The starting design is an 87-residue minibinder that rests its second and third helices against a DUF2249 domain-containing protein from Campylobacter. Every structure and binding effect described here is computed, not measured.

Target sequence: MDFFTDWQEFDAAGATVKFYKKSQGGVEYIGFDSRKCVPPEPMVNALVALNFVKDETKKVVMVNHKFPMGLIPKIESKFDIAREDLDGDAVKLTISLKPGAVNEGFDTDAKCHG

Starting binder: MSRWVRRVDERLEEVLREAEEEDRGEIRALIRNWRRYGRKYDRALRRARREGTEAARRDVRRIYRLIYELFPDPLRDRGINLAEIMR

The predicted pose of the binder on its target:
């Protein structure tokens, strides 16, 4: 299943897969598909994507091979997470900043060149 | 090499030795990624000890936090509790 047909591709520093964006209803959605990634790449990509979300005008769409148990405790105090179950264990999450919350950002691999 | 980096590496090698063939590819990829981040951490730590600057210490803390963000889930999937090893 192709989740980002007709979305605009873009490069995101630190990401391990292609990212996509689409604007709808005054919101820019930033999407990526981690179903074929190897650990810890799904988390890397999620943190890269969430750094774009600084207010209500941006949201993240994450497609993953299973529910990302480690991500939720790290973000749920500041972000709302809408879950859609897909075939098998796969999930599609739509992640948005809670009203009044401030996203100060996440460390990513893009800042760590050794 | 930091003790906890080595302990996780050793536990992952044990997991690999006992793994079914279909799982070995993913476990090897996890080991490679663990070693890459472990080396980054160890280099940052050596630099901070040598230079003693706040910038170098911030880099150590950043890499430590990043490891703690990225690896608990994939390690737990393989029976390895990172928090216990680091305590």

On binder helix 2, E26, A29 and N33 meet the target loop V38, P39 and P40. Helix 3 reaches the same loop with L70, F71 and P74, and L70 also touches the target's helical M43 and V44. Around this nonpolar patch, binder R65 and D77 form salt bridges with target D107 and K66, respectively. Each mutant is compared with the parent sequence, meaning the best design so far.

## Mutant 1

Is L70->M bad news for binding?

Prediction: Yes, it's bad news. Binder L70 sits against target P40, M43 and V44, whereas the methionine mutant cannot be placed reliably. Both side chains are hydrophobic, so leucine's compact, branched shape may be what suits this patch. L70 stays.

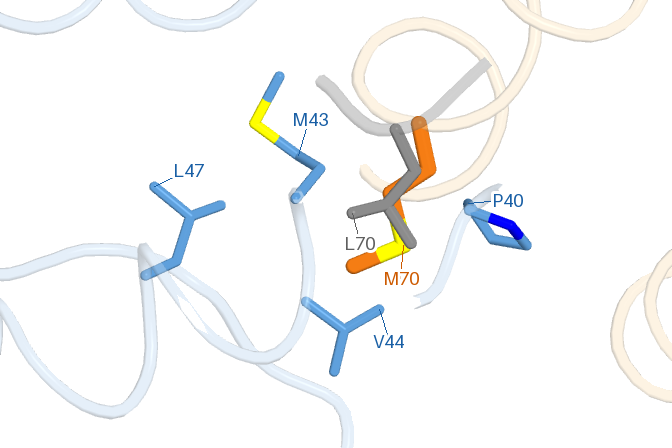
L70->M beside target P40, M43, V44 and L47, with the old side chain gray, the new one orange and target residues blue. Throughout, dashed lines are the polar contacts of just the one model drawn; the description keeps to bonds found in a majority of the models.

## Mutant 2

Rate E26->F/D73->E: helps, hurts, or neutral?

Prediction: Helps. Binder E26 touches only target P39, while the phenylalanine ring covers V38 too. The longer E73 keeps the contact with target M69 and reaches G70, hydrogen bonding to its backbone. Binder Y37 also gains contact with target P40. Either edit could supply the benefit, and both are carried forward.

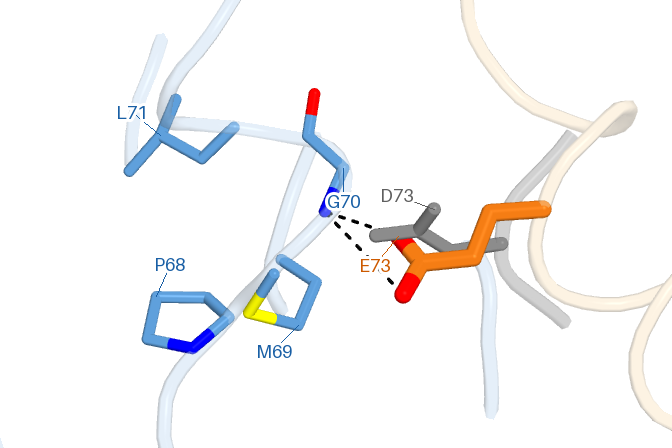
D73->E beside target P68, M69, G70 and L71.

## Mutant 3

What happens to binding in the N33->L/L70->F mutant?

Prediction: It likely drops sharply, and no dependable pose emerges. Leucine lacks the polar side chain of binder N33, which hydrogen bonds to the backbone of target P39. Phenylalanine may crowd the patch at target P40, M43 and V44. Their effects cannot be separated, and neither edit is kept.

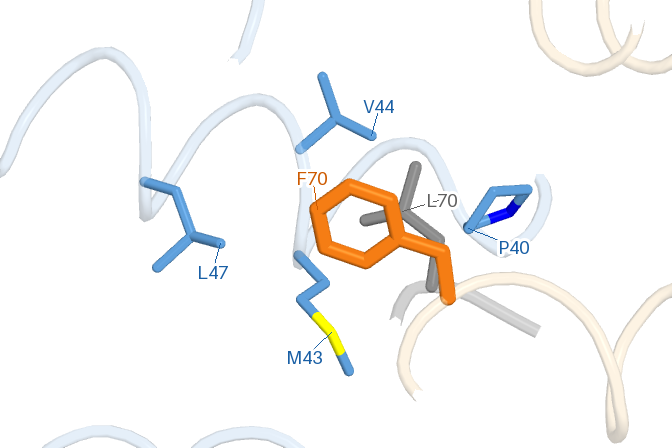
L70->F beside target P40, M43, V44 and L47.

## Mutant 4

May I ask whether E21->P/D77->E is bad news for binding?

Prediction: No, it's good news. Binder position 21 makes no lasting target contact before or after, and E77 preserves the salt bridge to target K66. Elsewhere, binder K40 gains a salt bridge with target D109. That pairing may help, though it cannot be traced to one edit. Both enter the parent sequence.

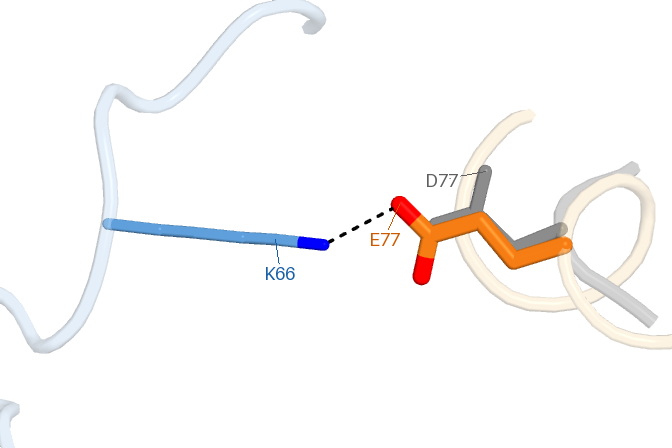
D77->E beside target K66.

## Mutant 5

Does F71->D/E73->I help, hurt, or make no difference?

Prediction: It hurts badly, leaving the binder's placement uncertain. Aspartate puts a charge where binder F71 lies against target P40, and isoleucine cannot reproduce glutamate's hydrogen bond to the backbone of target G70. Either mismatch could be costly, and both edits are dropped.

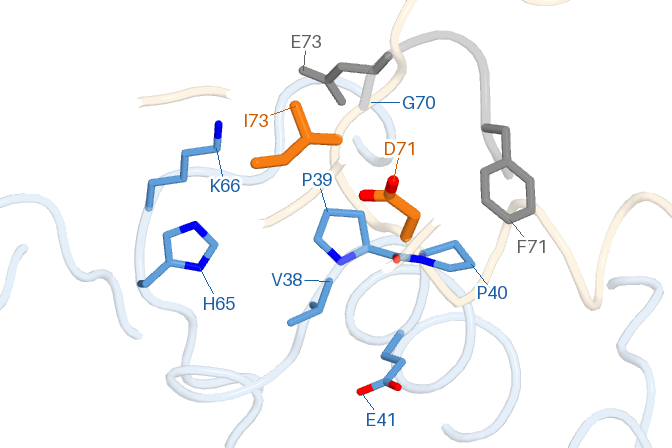
F71->D/E73->I overlaid on the parent's pose, near target residues including P39, P40, K66 and G70.

## Mutant 6

What happens to binding with E69->D?

Prediction: It likely stays put. In the parent sequence, binder E69 touches target K74 and forms a salt bridge with it. The shorter aspartate does both as well, suggesting that the flexible lysine accommodates either length. E69 is retained.

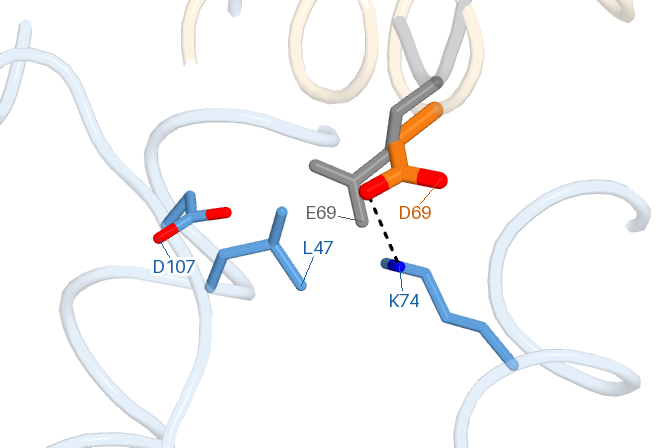
E69->D beside target L47, K74 and D107.

## Mutant 7

Is N33->L/F71->L bad news for binding?

Prediction: Yes, very bad news, with no trustworthy pose. Binder N33 and F71 both lean on target P40, and N33 hydrogen bonds to target P39. Removing an amide and an aromatic ring together probably undermines the fit around this loop, though each edit's share is unknown. The parent sequence stands.

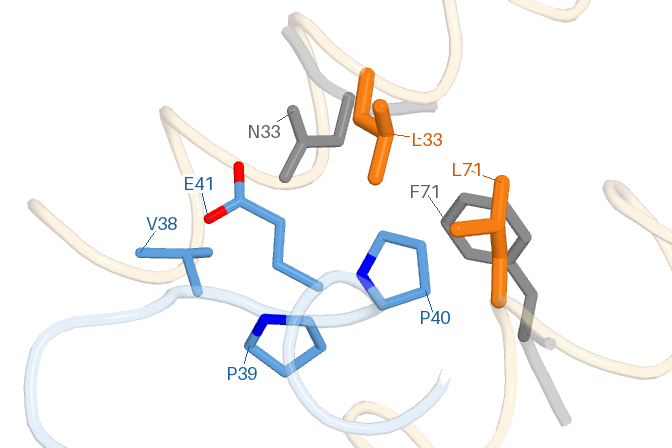
N33->L/F71->L overlaid on the parent's pose, beside target V38, P39, P40 and E41.

## Mutant 8

Rate I27->V/A29->G: helps, hurts, or neutral?

Prediction: Helps. Neither residue at binder position 27 has a persistent target contact. Binder A29 rests on target V38, which glycine only grazes, while binder N33 gains a hydrogen bond to target E41. Losing the methyl group might let the helix settle differently, but neither edit is tested alone. Both are kept.

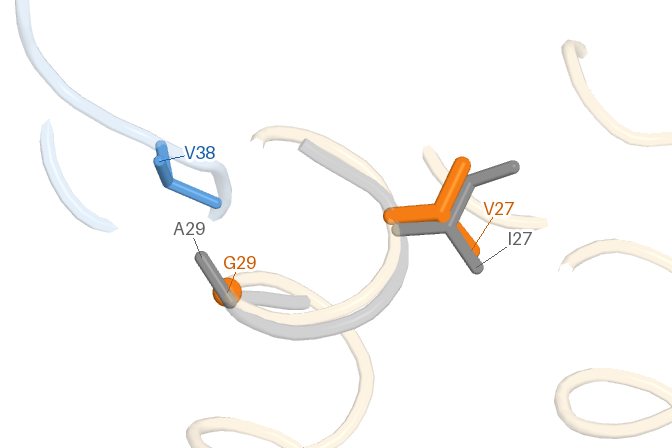
I27->V/A29->G with target V38.

## Mutant 9

What happens to binding in the L30->R mutant?

Prediction: It likely falls a long way. Binder L30 lies against target P39, but arginine finds no stable partner on the target, and the binder adopts a different pose. A long, charged side chain seems poorly suited to the nonpolar proline ring. The edit is discarded.

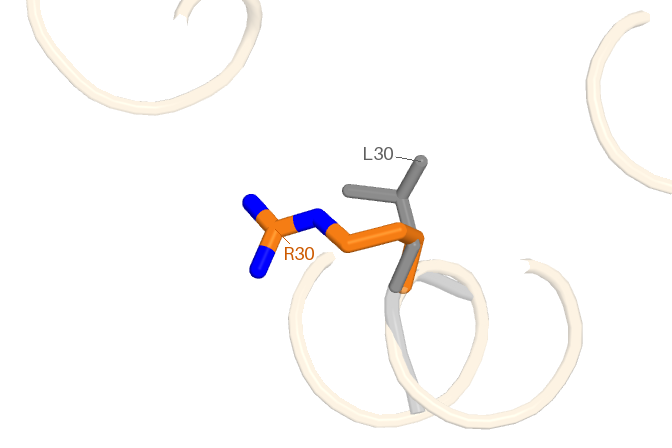
L30->R, with the parent binder overlaid on the mutant's pose.

## Mutant 10

Would N33->T/E69->Y be bad news for binding?

Prediction: Yes, it would. Binder T33 preserves the contacts with target P39 and P40 but loses the hydrogen bond to E41. Binder Y69 trades a salt bridge with target K74 for packing against L47, K74 and F106. Elsewhere, binder Y37 leaves target P40, and binder R65 replaces R62 in pairing with target D107. The lost interactions may outweigh the new ones. Neither edit is kept.

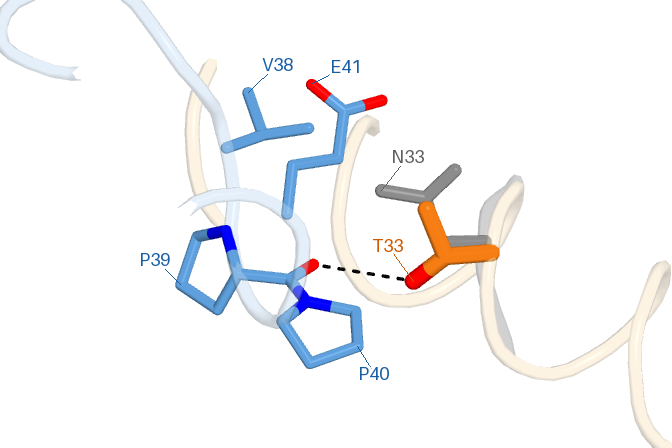
N33->T beside target V38, P39, P40 and E41.

## Mutant 11

Rate G29->H/F71->V: helps, hurts, or neutral?

Prediction: Hurts severely, and the complex cannot be modelled with confidence. Histidine adds bulk where binder G29 skims target V38, while valine removes the ring that meets target P40. Crowding, lost packing or both could be responsible. The parent sequence is unchanged.

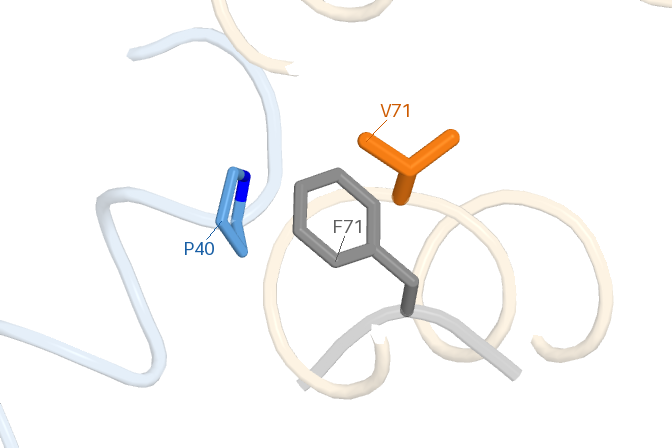
F71->V overlaid on the parent's pose, beside target P40.

## Mutant 12

What happens to binding with F26->G/R62->F?

Prediction: It likely goes down. Binder F26 covers target V38 and P39, whereas glycine hardly reaches V38. Binder F62 touches target D107 and H113 but cannot keep arginine's salt bridge to D107. Binder R65 takes up that bridge and L66 meets target D109, while binder Y37 loses target P40. Reduced coverage of the proline loop is a plausible cause, although position 62 may contribute. Both edits are dropped.

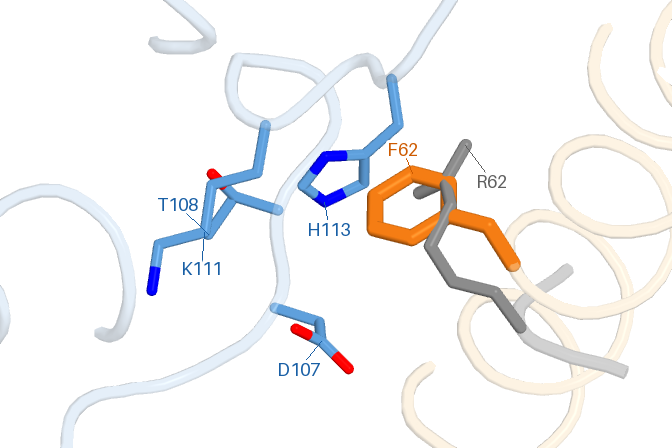
R62->F beside target D107, T108, K111 and H113.

## Mutant 13

May I ask whether L30->M is bad news for binding?

Prediction: No, it's good news. Binder L30 touches target P39, and methionine reaches both V38 and P39. Arginine is also long and flexible but fares much worse here, so extra reach appears useful when the side chain stays nonpolar. M30 joins the parent sequence.

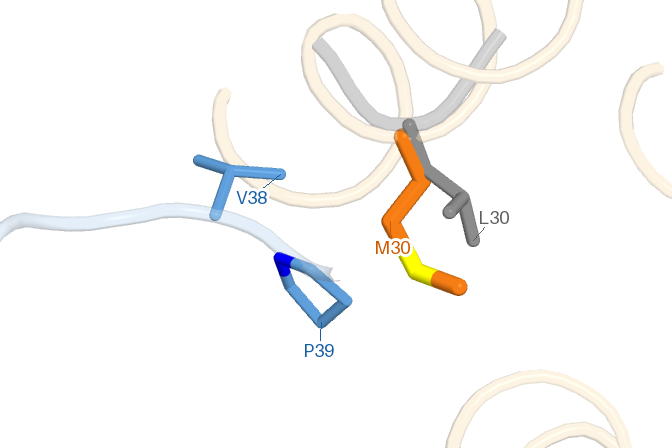
L30->M beside target V38 and P39.

## Mutant 14

Does G29->L help, hurt, or make no difference?

Prediction: It hurts. Leucine makes fuller contact with target V38 than glycine does, but binder R62 loses its salt bridge to target D107. Bulk here may nudge the binder out of its preferred position, which would also fit the alanine and histidine results. G29 stays.

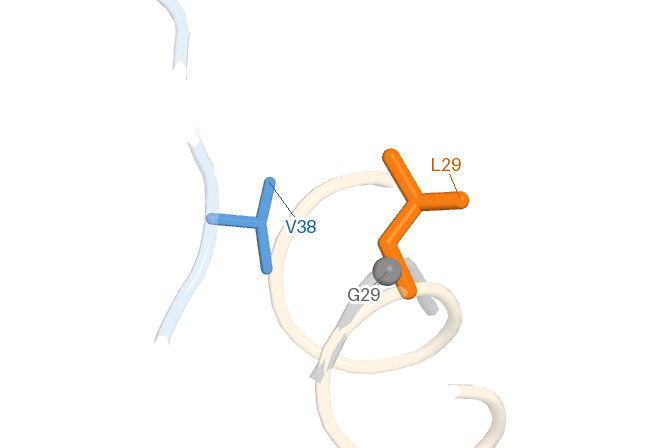
G29->L beside target V38.

## Mutant 15

What happens to binding in the R62->M/E69->N mutant?

Prediction: It likely stays about the same. Binder R62 pairs with target D107 but lies near the like-charged target K111. Methionine rests against K111 without that repulsion, and binder R65 takes over the bridge. Binder N69 replaces the salt bridge to target K74 with hydrogen bonds. These exchanges may roughly cancel, and neither edit is carried forward.

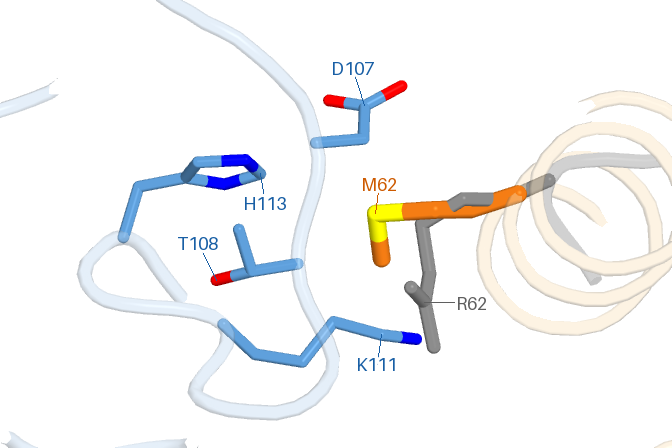
R62->M beside target D107, T108, K111 and H113.

## Mutant 16

Is P72->S bad news for binding?

Prediction: No, it's good news. Neither proline nor serine holds a target contact here, so the effect is probably indirect. Serine restores a backbone NH, which may relax binder helix 3. Binder R62 gains a salt bridge to target D109, and binder L66 settles against target D107 and D109. In exchange, target V38 loses its contact with binder M30 and a backbone hydrogen bond with binder N33, and binder R36 loses its bridge to target D109. The edit is kept.

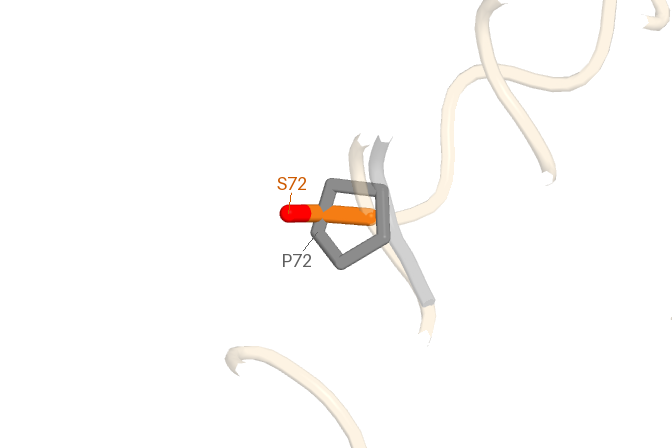
Close-up of P72->S on the binder.

## The resulting design

Mutant 16 is the best design overall, with far better predicted binding than the start. It carries E21->P/E26->F/I27->V/A29->G/L30->M/P72->S/D73->E/D77->E, and its interface is modelled with confidence.

Final binder: MSRWVRRVDERLEEVLREAEPEDRGFVRGMIRNWRRYGRKYDRALRRARREGTEAARRDVRRIYRLIYELFSEPLRERGINLAEIMR

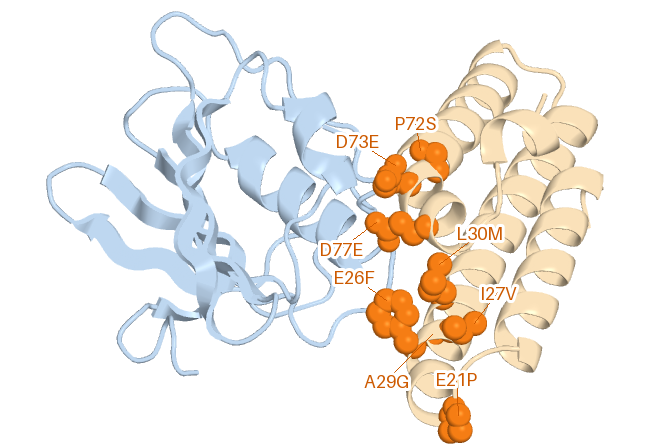
The final complex, with the target pale blue, the binder pale orange and side chains that differ from the start as orange spheres.

## What this target wants

The predictions favor nonpolar coverage of target V38, P39 and P40, supplied by binder F26, M30, Y37, F71 and P74, with L70 extending onto target M43 and V44. Within that patch they favor one polar residue, binder N33, which hydrogen bonds to target P39 and E41. They also favor glycine at binder position 29 and serine over proline at 72.

Around the edge, the favored design matches charges: binder K40 and R62 face the acidic target loop containing D107 and D109, and binder E77 pairs with target K66. Binder E73 reaches target G70. Binder positions 62 and 69 appear more tolerant of substitution.

The predictions argue against arginine at binder position 30, bulk at 29 and replacing L70. Every mutant that replaces N33 or F71 also fares worse, although each carries a second edit, so the case for those two residues is less direct.